Reshaping a nanobody against a phage head-tail connector protein

The surface covered by this nanobody (VHH) was a helical face, lined with small residues and tyrosines and flanked by loops bearing acidic side chains. It belonged to the target, a phage gp6-like head-tail connector protein from an unclassified Aureimonas, whose sequence here may represent a single domain. All structures and binding outcomes below were computed, and none was measured.

Target sequence: MAPSVADLKAQLTIEHDEDDALLAGKITAATGYMLDYTGRDEIPKGERAASAYREAILLTAAHLYTHRGDGSEIVDIPATARRLVAAYYDWPI

Starting nanobody sequence: QVQLQESGGGLVQAGGSLRLSCAASGSIFDKAIAGWYRQAPGKQREFVAISYQEEINYAGSVKGRFTISRDNAKNTVYLQMNSLEPEDTAVYYCNVVRFLRSYWGQGTQVTVSA

In silico complex, binder last:
Amino acid sequence: MAPSVADLKAQLTIEHDEDDALLAGKITAATGYMLDYTGRDEIPKGERAASAYREAILLTAAHLYTHRGDGSEIVDIPATARRLVAAYYDWPI
Amino acid sequence: QVQLQESGGGLVQAGGSLRLSCAASGSIFDKAIAGWYRQAPGKQREFVAISYQEEINYAGSVKGRFTISRDNAKNTVYLQMNSLEPEDTAVYYCNVVRFLRSYWGQGTQVTVSA
């Protein structure tokens, strides 16, 4: 299950509601980035996979919120987020 | 190599509507993250809308007025813009992310006169 805007605000210590729509967008982007990274269309079944992706998405969304994109052609995903889902990598050889 | 082509911008009076299109070369759209951003003169680029699978999110300032949609068969993402206000005046950029690469269009100008 993807993290909520409330979860992301807790991570970022945000106590106002002014950025809720922006934060929701970052969670959507981070979800797509983690699935794209692992080559999947959905989070694998299982409690461990759900927890791993949830944490990876949260870390990535927080990163995207605090680091303005520079228009680079390469998406920047934190190493910690990549490590959390590494076991689920499923791109063809 | 993916190229994005925006179209549909122009001059419109307040209260009017425009529909922006962003067509991608190649077949990357099916599982891509697609979105729209805008940049007004002298301001930073700001988020407008994003679409990924069944998830759609909008900036608060455009929610209820703008609608993002996509046609994966045509590799095209759209932004329907209704009830336009002068504050919506900006260059609108589409963004598509797939295979951990971020692609940006050249931008299309939207100008809303009072």

Numbering runs sequentially along each chain, without an antibody scheme. At the outset, the binder's CDR2 lay along the target helix from Ala24 to Leu35, CDR1 touched Gly32, Tyr33 and Asp41, and CDR3 reached Asp36, Tyr37, Trp91 and the loop holding Glu73 and Val75. At each step a script made one or more replacements in the best binder so far, called the template.

Step 1. With p.Tyr52Ser in CDR2, binding was expected to fall far below that of the template. The tyrosine had rested against target Thr31, Gly32 and Leu35, whereas the variant could not be placed reliably. Serine was probably too small to cover this stretch of helix.

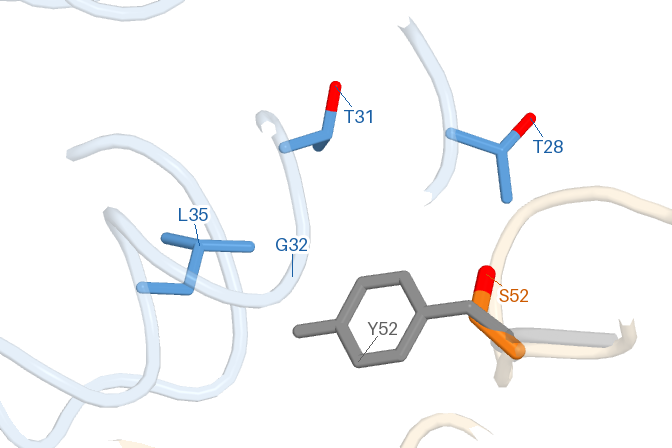
Close-up of p.Tyr52Ser laid onto the template's pose near target Thr31, Gly32 and Leu35, with the old side chain gray, the new one orange and target residues blue. The close-ups each come from a single predicted structure, whose polar contacts are dashed; the text goes by what most predictions agree on, which may be fewer bonds.

Step 2. The predicted grip of the CDR3 variant p.Val97Thr loosened sharply. Valine had leaned on the ring of target Tyr33, and no dependable complex emerged without it. Threonine has nearly the same shape, so the likely cost was putting a hydroxyl into a nonpolar contact.

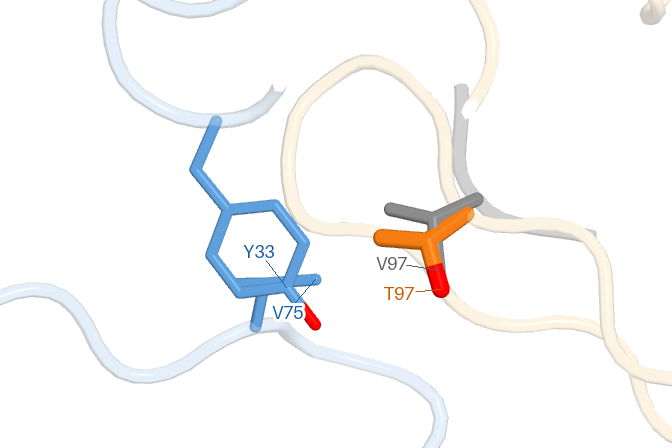
Close-up of p.Val97Thr on the template's pose, with target Tyr33 and Val75.

Step 3. With p.Ile33Val/p.Ala34Leu/p.Gln53Arg/p.Ser102Ala, the binder was predicted to rank above the template. In CDR1, Val33 still met target Gly32 and Tyr33, while position 34 made no lasting target contact before or after. Arg53 in CDR2 kept the hydrogen bond to the backbone of target Asp41. In CDR3, Ala102 retained the backbone hydrogen bond with target Glu73 and now also nestled against that residue, and Val97 gained contact with target Val75. Closer packing may have helped, but no single replacement could be credited. This variant became the template.

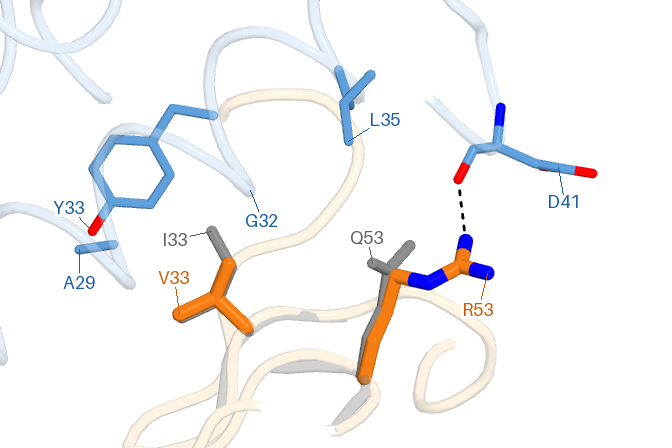
Close-up of p.Ile33Val/p.Gln53Arg with target Gly32, Tyr33 and Asp41.

Step 4. For p.Ile50Thr/p.Val97Tyr/p.Arg98Leu/p.Phe99Ile, binding was expected to decrease steeply. In the template, CDR2's Ile50 covered target Gly25, Thr28 and Ala29. In CDR3, Val97 touched target Tyr33 and Val75, Arg98 formed a salt bridge with target Asp36, and Phe99 lay against target Trp91. The variant's position was uncertain, and lost charge, altered packing or both could have been responsible.

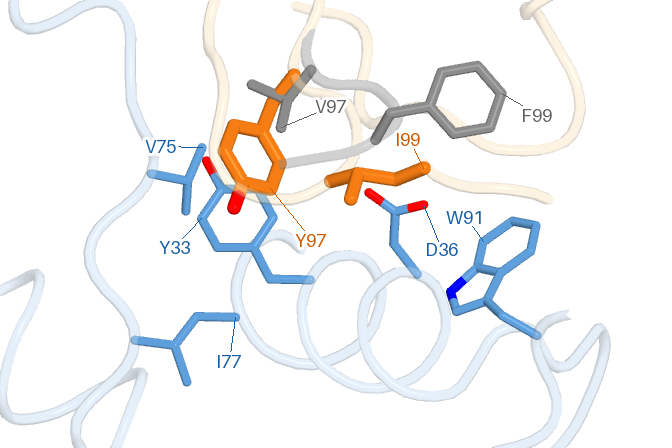
Close-up of p.Val97Tyr/p.Phe99Ile on the template's pose, with target Tyr33, Val75 and Trp91.

Step 5. The modelled hold of p.Val33Gln weakened greatly. Valine had sat against target Gly32 and Tyr33, as isoleucine had before it, but glutamine yielded no trustworthy arrangement. A polar amide probably suited this close, nonpolar contact poorly.

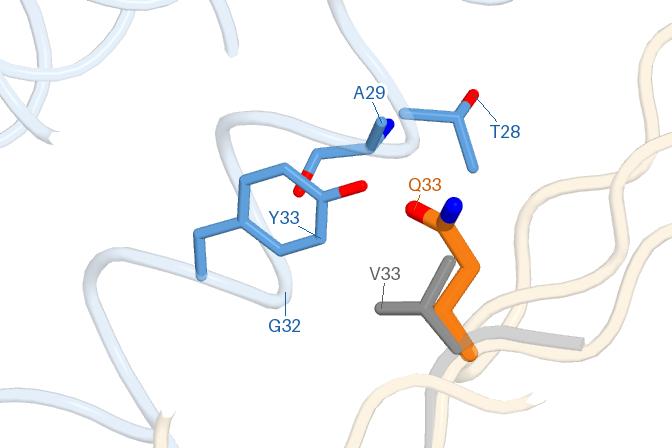
Close-up of p.Val33Gln on the template's pose, with target Gly32 and Tyr33.

Step 6. Carrying p.Ile50Arg/p.Arg98Tyr/p.Phe99Arg/p.Arg101Ala, the binder likely ranked far below the template. No convincing complex was found. A long, charged side chain replaced Ile50 opposite small target residues, the salt bridge to target Asp36 became impossible, and the ring beside target Trp91 was gone. Arg101 in CDR3 had only grazed target Glu73 and Val75. The individual effects could not be separated.

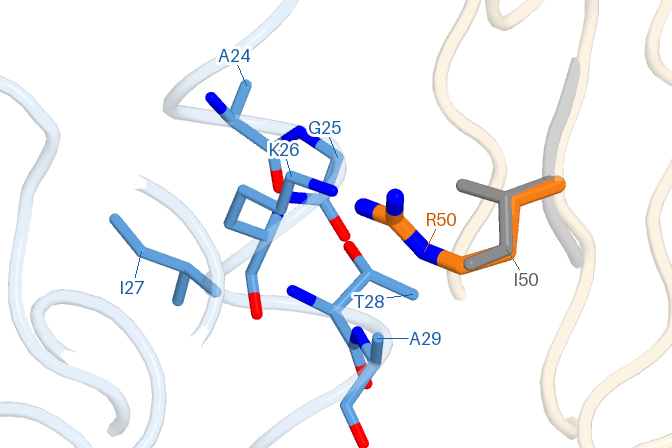
Close-up of p.Ile50Arg on the template's pose, with target Gly25, Thr28 and Ala29.

Step 7. With p.Lys31Tyr/p.Asn57His/p.Val97Trp/p.Arg98His, binding was expected to drop markedly. Lys31 in CDR1 and Arg98 had paired with target Asp41 and Asp36, respectively. Asn57 in CDR2 had fitted against target Ala24 and Gly25 while hydrogen-bonding to Thr28. The variant could not be positioned with confidence, perhaps because it both lost positive charges and put rings where smaller residues had sat.

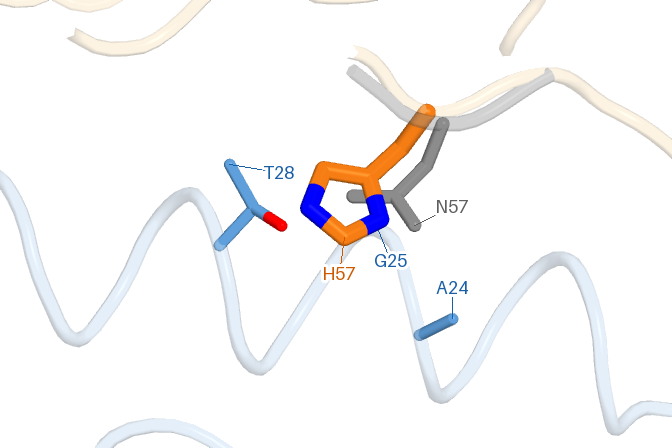
Close-up of p.Asn57His on the template's pose, with target Ala24, Gly25 and Thr28.

Step 8. The computed grip of p.Lys31Asn loosened. Asparagine still reached target Asp41, but a hydrogen bond took the place of lysine's salt bridge and packing. A neutral partner was apparently a poorer match for this carboxylate.

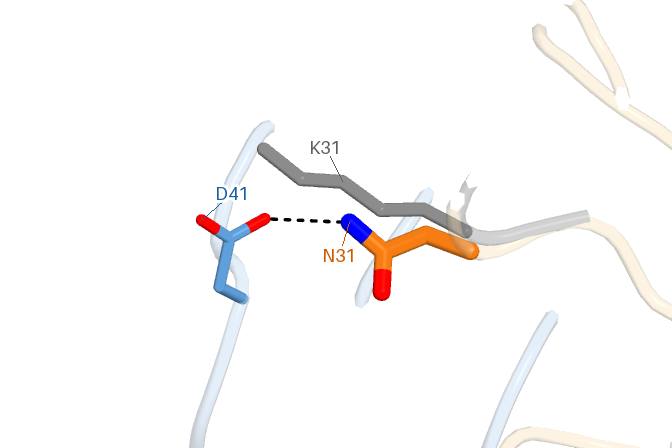
Close-up of p.Lys31Asn with target Asp41.

Step 9. With p.Arg98Lys, the binder was predicted to rank below the template. Lysine kept the positive charge but only brushed target Asp36, where arginine had made a salt bridge. Arginine's longer reach and broad guanidinium group probably mattered as well as its charge.

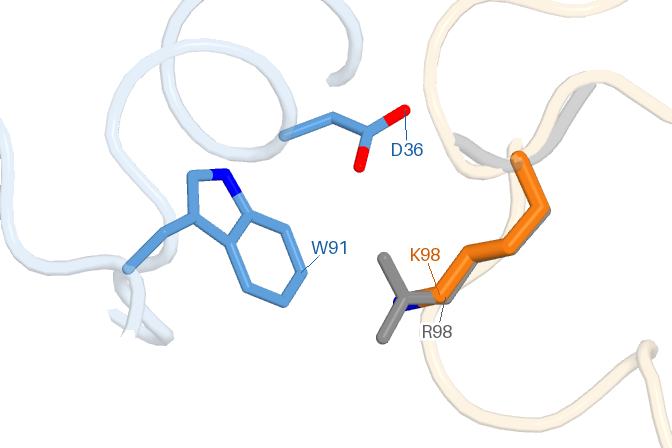
Close-up of p.Arg98Lys with target Asp36 and Trp91.

Step 10. For p.Tyr52Phe, binding was expected to stay about level. Phenylalanine covered target Thr31, Gly32 and Leu35 just as tyrosine had. Read alongside the serine variant, this suggested that the ring did the work and the hydroxyl was dispensable. The template kept tyrosine.

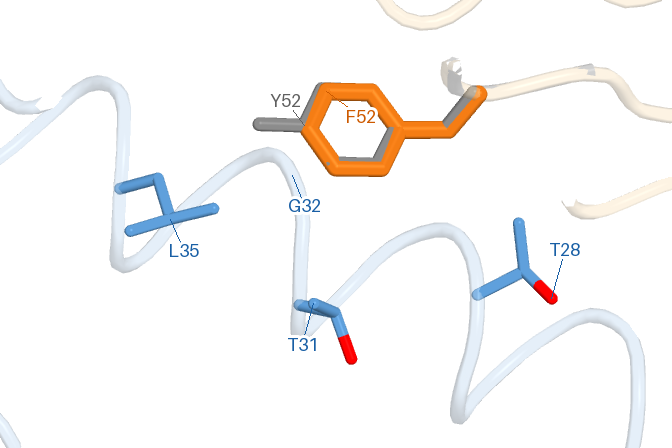
Close-up of p.Tyr52Phe with target Thr31, Gly32 and Leu35.

Step 11. The predicted hold of p.Lys31Asp slackened drastically. Lysine's partner, target Asp41, would now face another negative charge, and no reliable binding mode appeared. The order of lysine, then asparagine, then aspartate fitted a progression from attraction to repulsion.

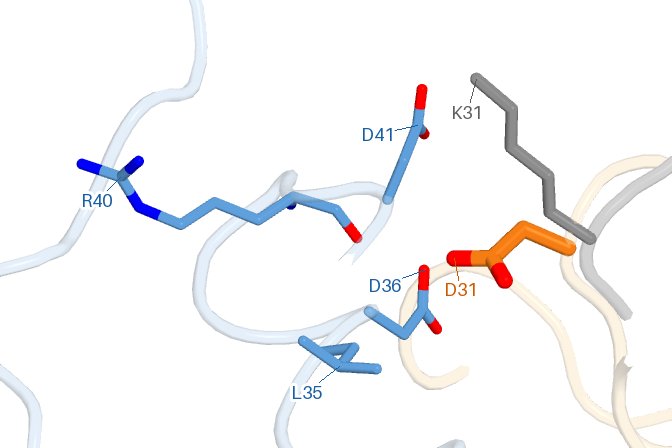
Close-up of p.Lys31Asp on the template's pose, with target Asp36, Arg40 and Asp41.

Step 12. With p.Ala102His, the binder likely ranked above the template. Histidine preserved the backbone hydrogen bond and packing with target Glu73 and extended to Val75, although binder Val97 lost its own contact with Val75. The larger side chain seemed to cover this target loop more fully, and it was carried forward.

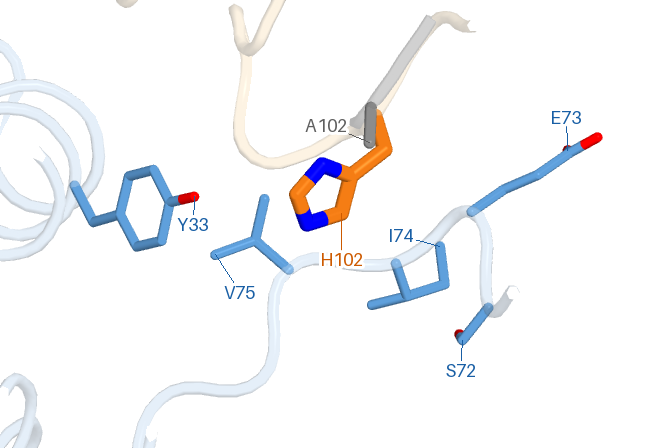
Close-up of p.Ala102His with target Glu73 and Val75.

Step 13. With p.Glu55Leu in CDR2, binding was expected to increase. Glutamate had scarcely reached target Thr28, whereas leucine settled against both Thr28 and Thr31. Threonine's methyl group offers nonpolar surface, which plausibly suited leucine better than a carboxylate. Binder Leu100 also gained contacts with target Tyr33 and Ile77. This variant became the template.

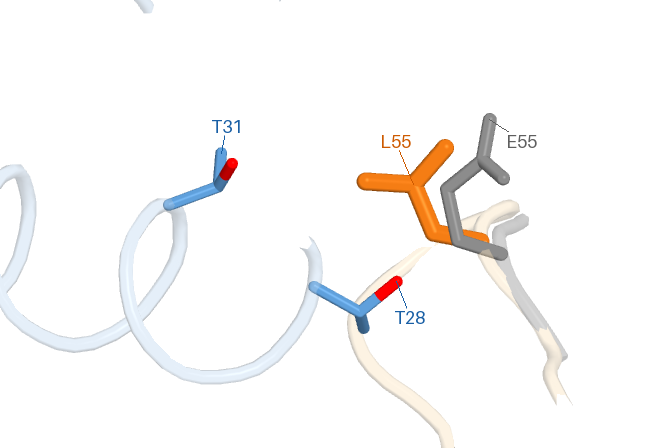
Close-up of p.Glu55Leu with target Thr28 and Thr31.

Step 14. The modelled grip of p.Val33Ala/p.Tyr52Asn/p.Leu55Val/p.Asn57Asp loosened severely. The original residues had all lined the target helix between Ala24 and Leu35, and the variant found no well-defined seat. Three side chains shrank and the hydrogen-bonding partner of target Thr28 became acidic. Losing the ring at 52 echoed step 1, but the blame could not be apportioned.

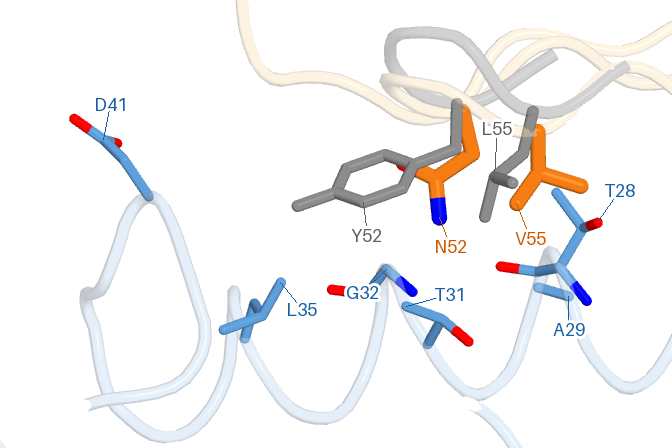
Close-up of p.Tyr52Asn/p.Leu55Val on the template's pose, with target Thr28, Thr31, Gly32 and Leu35.

Step 15. With p.Arg101Ile, the binder was predicted to rank alongside the template. Arginine had formed a salt bridge with target Glu73 and touched Ile74. Isoleucine merely skimmed Glu73 and Val75, while binder Ile50 regained contact with target Gly25. The bridge, which had come and gone between templates, apparently contributed little. Arginine was retained.

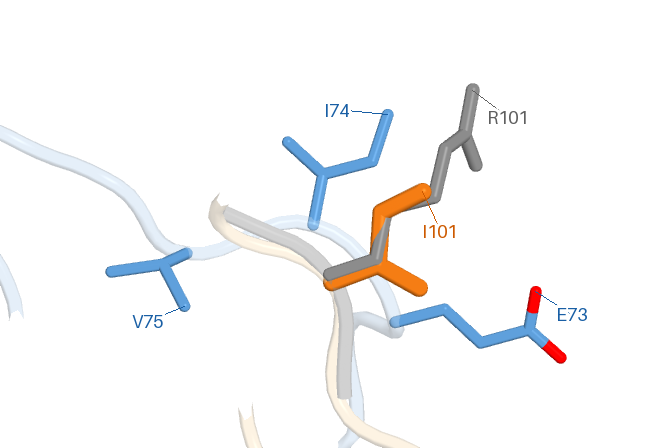
Close-up of p.Arg101Ile with target Glu73, Ile74 and Val75.

Step 16. For p.Leu100Ile in CDR3, binding was expected to decline sharply. Leucine had lodged among target Tyr33, Asp36, Tyr37, Val75 and Ile77, with its backbone hydrogen-bonded to Asp36 and Val75. The variant adopted a different pose, in which isoleucine met target Tyr37, Tyr89 and Trp91 and made a backbone hydrogen bond with Tyr37. Branching closer to the backbone may have spoiled the original fit.

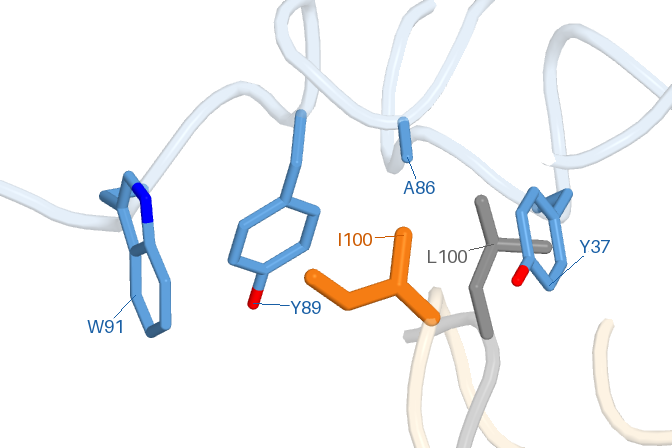
Close-up of p.Leu100Ile near target Tyr37, Tyr89 and Trp91, with the old binder laid onto the new pose.

Step 17. The computed hold of p.Val33Ile/p.Leu55Ile/p.Tyr58Glu/p.Arg98Lys weakened greatly. Its placement was unresolved. Isoleucine had been accommodated at 33 in the starting design, while lysine at 98 had already fared worse alone. Reshaping the contact with target Thr28 and Thr31, or adding charge where CDR2's Tyr58 had grazed target Ala21, might have deepened the loss.

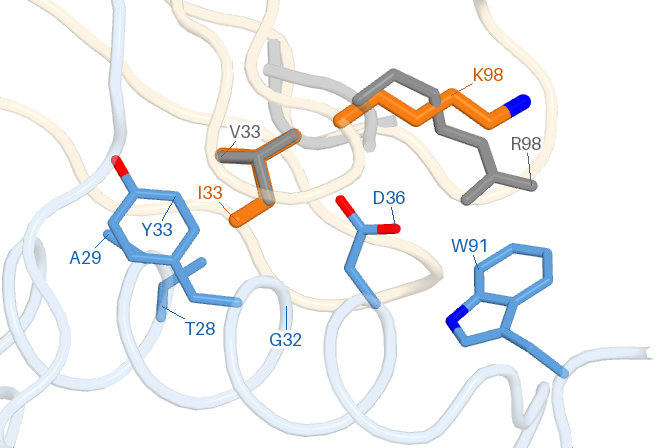
Close-up of p.Val33Ile/p.Arg98Lys on the template's pose, with target Gly32, Tyr33 and Asp36.

Step 18. With p.Arg98Glu, the binder likely ranked far below the template. The partner of target Asp36 became an acid itself, and no credible complex remained. As at position 31, repulsion was the likely explanation.

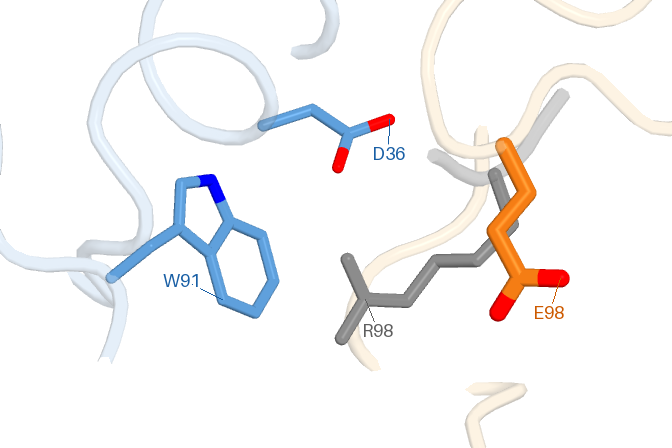
Close-up of p.Arg98Glu on the template's pose, with target Asp36 and Trp91.

Step 19. With p.Asn57Arg, binding was expected to decrease substantially. Asparagine had tucked against target Ala24 and Gly25 and hydrogen-bonded to Thr28. In a different pose, arginine instead touched target Gly71 and formed a salt bridge with Glu73. It was probably too long for the original site, and the new bridge did not compensate.

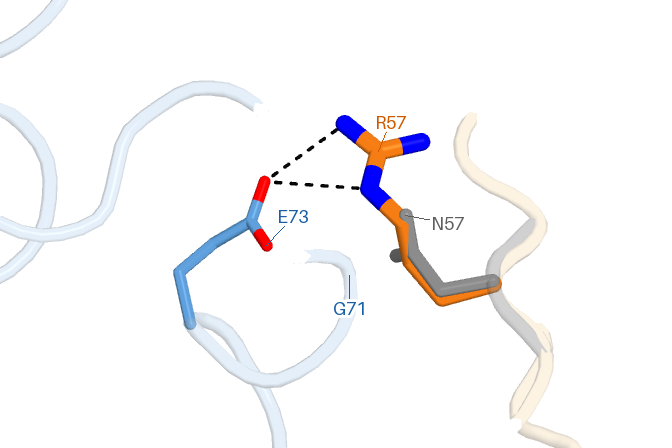
Close-up of p.Asn57Arg near target Gly71 and Glu73, with the old binder laid onto the new pose.

The best design was the template from step 13, which differed from the start by p.Ile33Val/p.Ala34Leu/p.Gln53Arg/p.Glu55Leu/p.Ser102His. It was predicted to bind far better than the starting nanobody, with a confidently modelled interface.

Final nanobody sequence: QVQLQESGGGLVQAGGSLRLSCAASGSIFDKAVLGWYRQAPGKQREFVAISYRELINYAGSVKGRFTISRDNAKNTVYLQMNSLEPEDTAVYYCNVVRFLRHYWGQGTQVTVSA

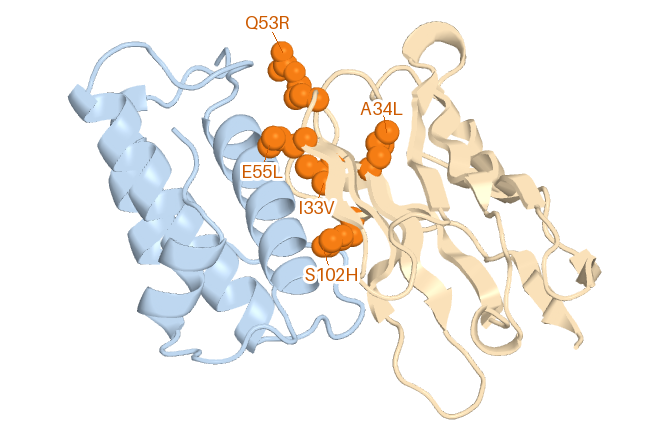
The whole final complex, with the target pale blue, the binder pale orange and side chains that differ from the start as orange spheres.

Along the target helix, the predictions favored close nonpolar coverage: an aromatic ring at binder position 52, leucine at 55, valine at 97, and valine or isoleucine at 33, with compact Asn57 hydrogen-bonding to target Thr28. The target's Asp41 and Asp36 called for Lys31 and specifically Arg98. Toward the target loop holding Glu73 and Val75, leucine was preferred at 100 and histidine at 102, while 101 could do without its charge. Binder Phe47, Ile50, Arg53 and Phe99 also made contacts, but were never tested alone.

The predictions argued against acids facing the target's aspartates, polar side chains at 33 or 97, loss of the ring at 52 and a long side chain at 57. Even conservative replacements were unfavorable at 97, 98 and 100, where polarity, reach and branching appeared to matter.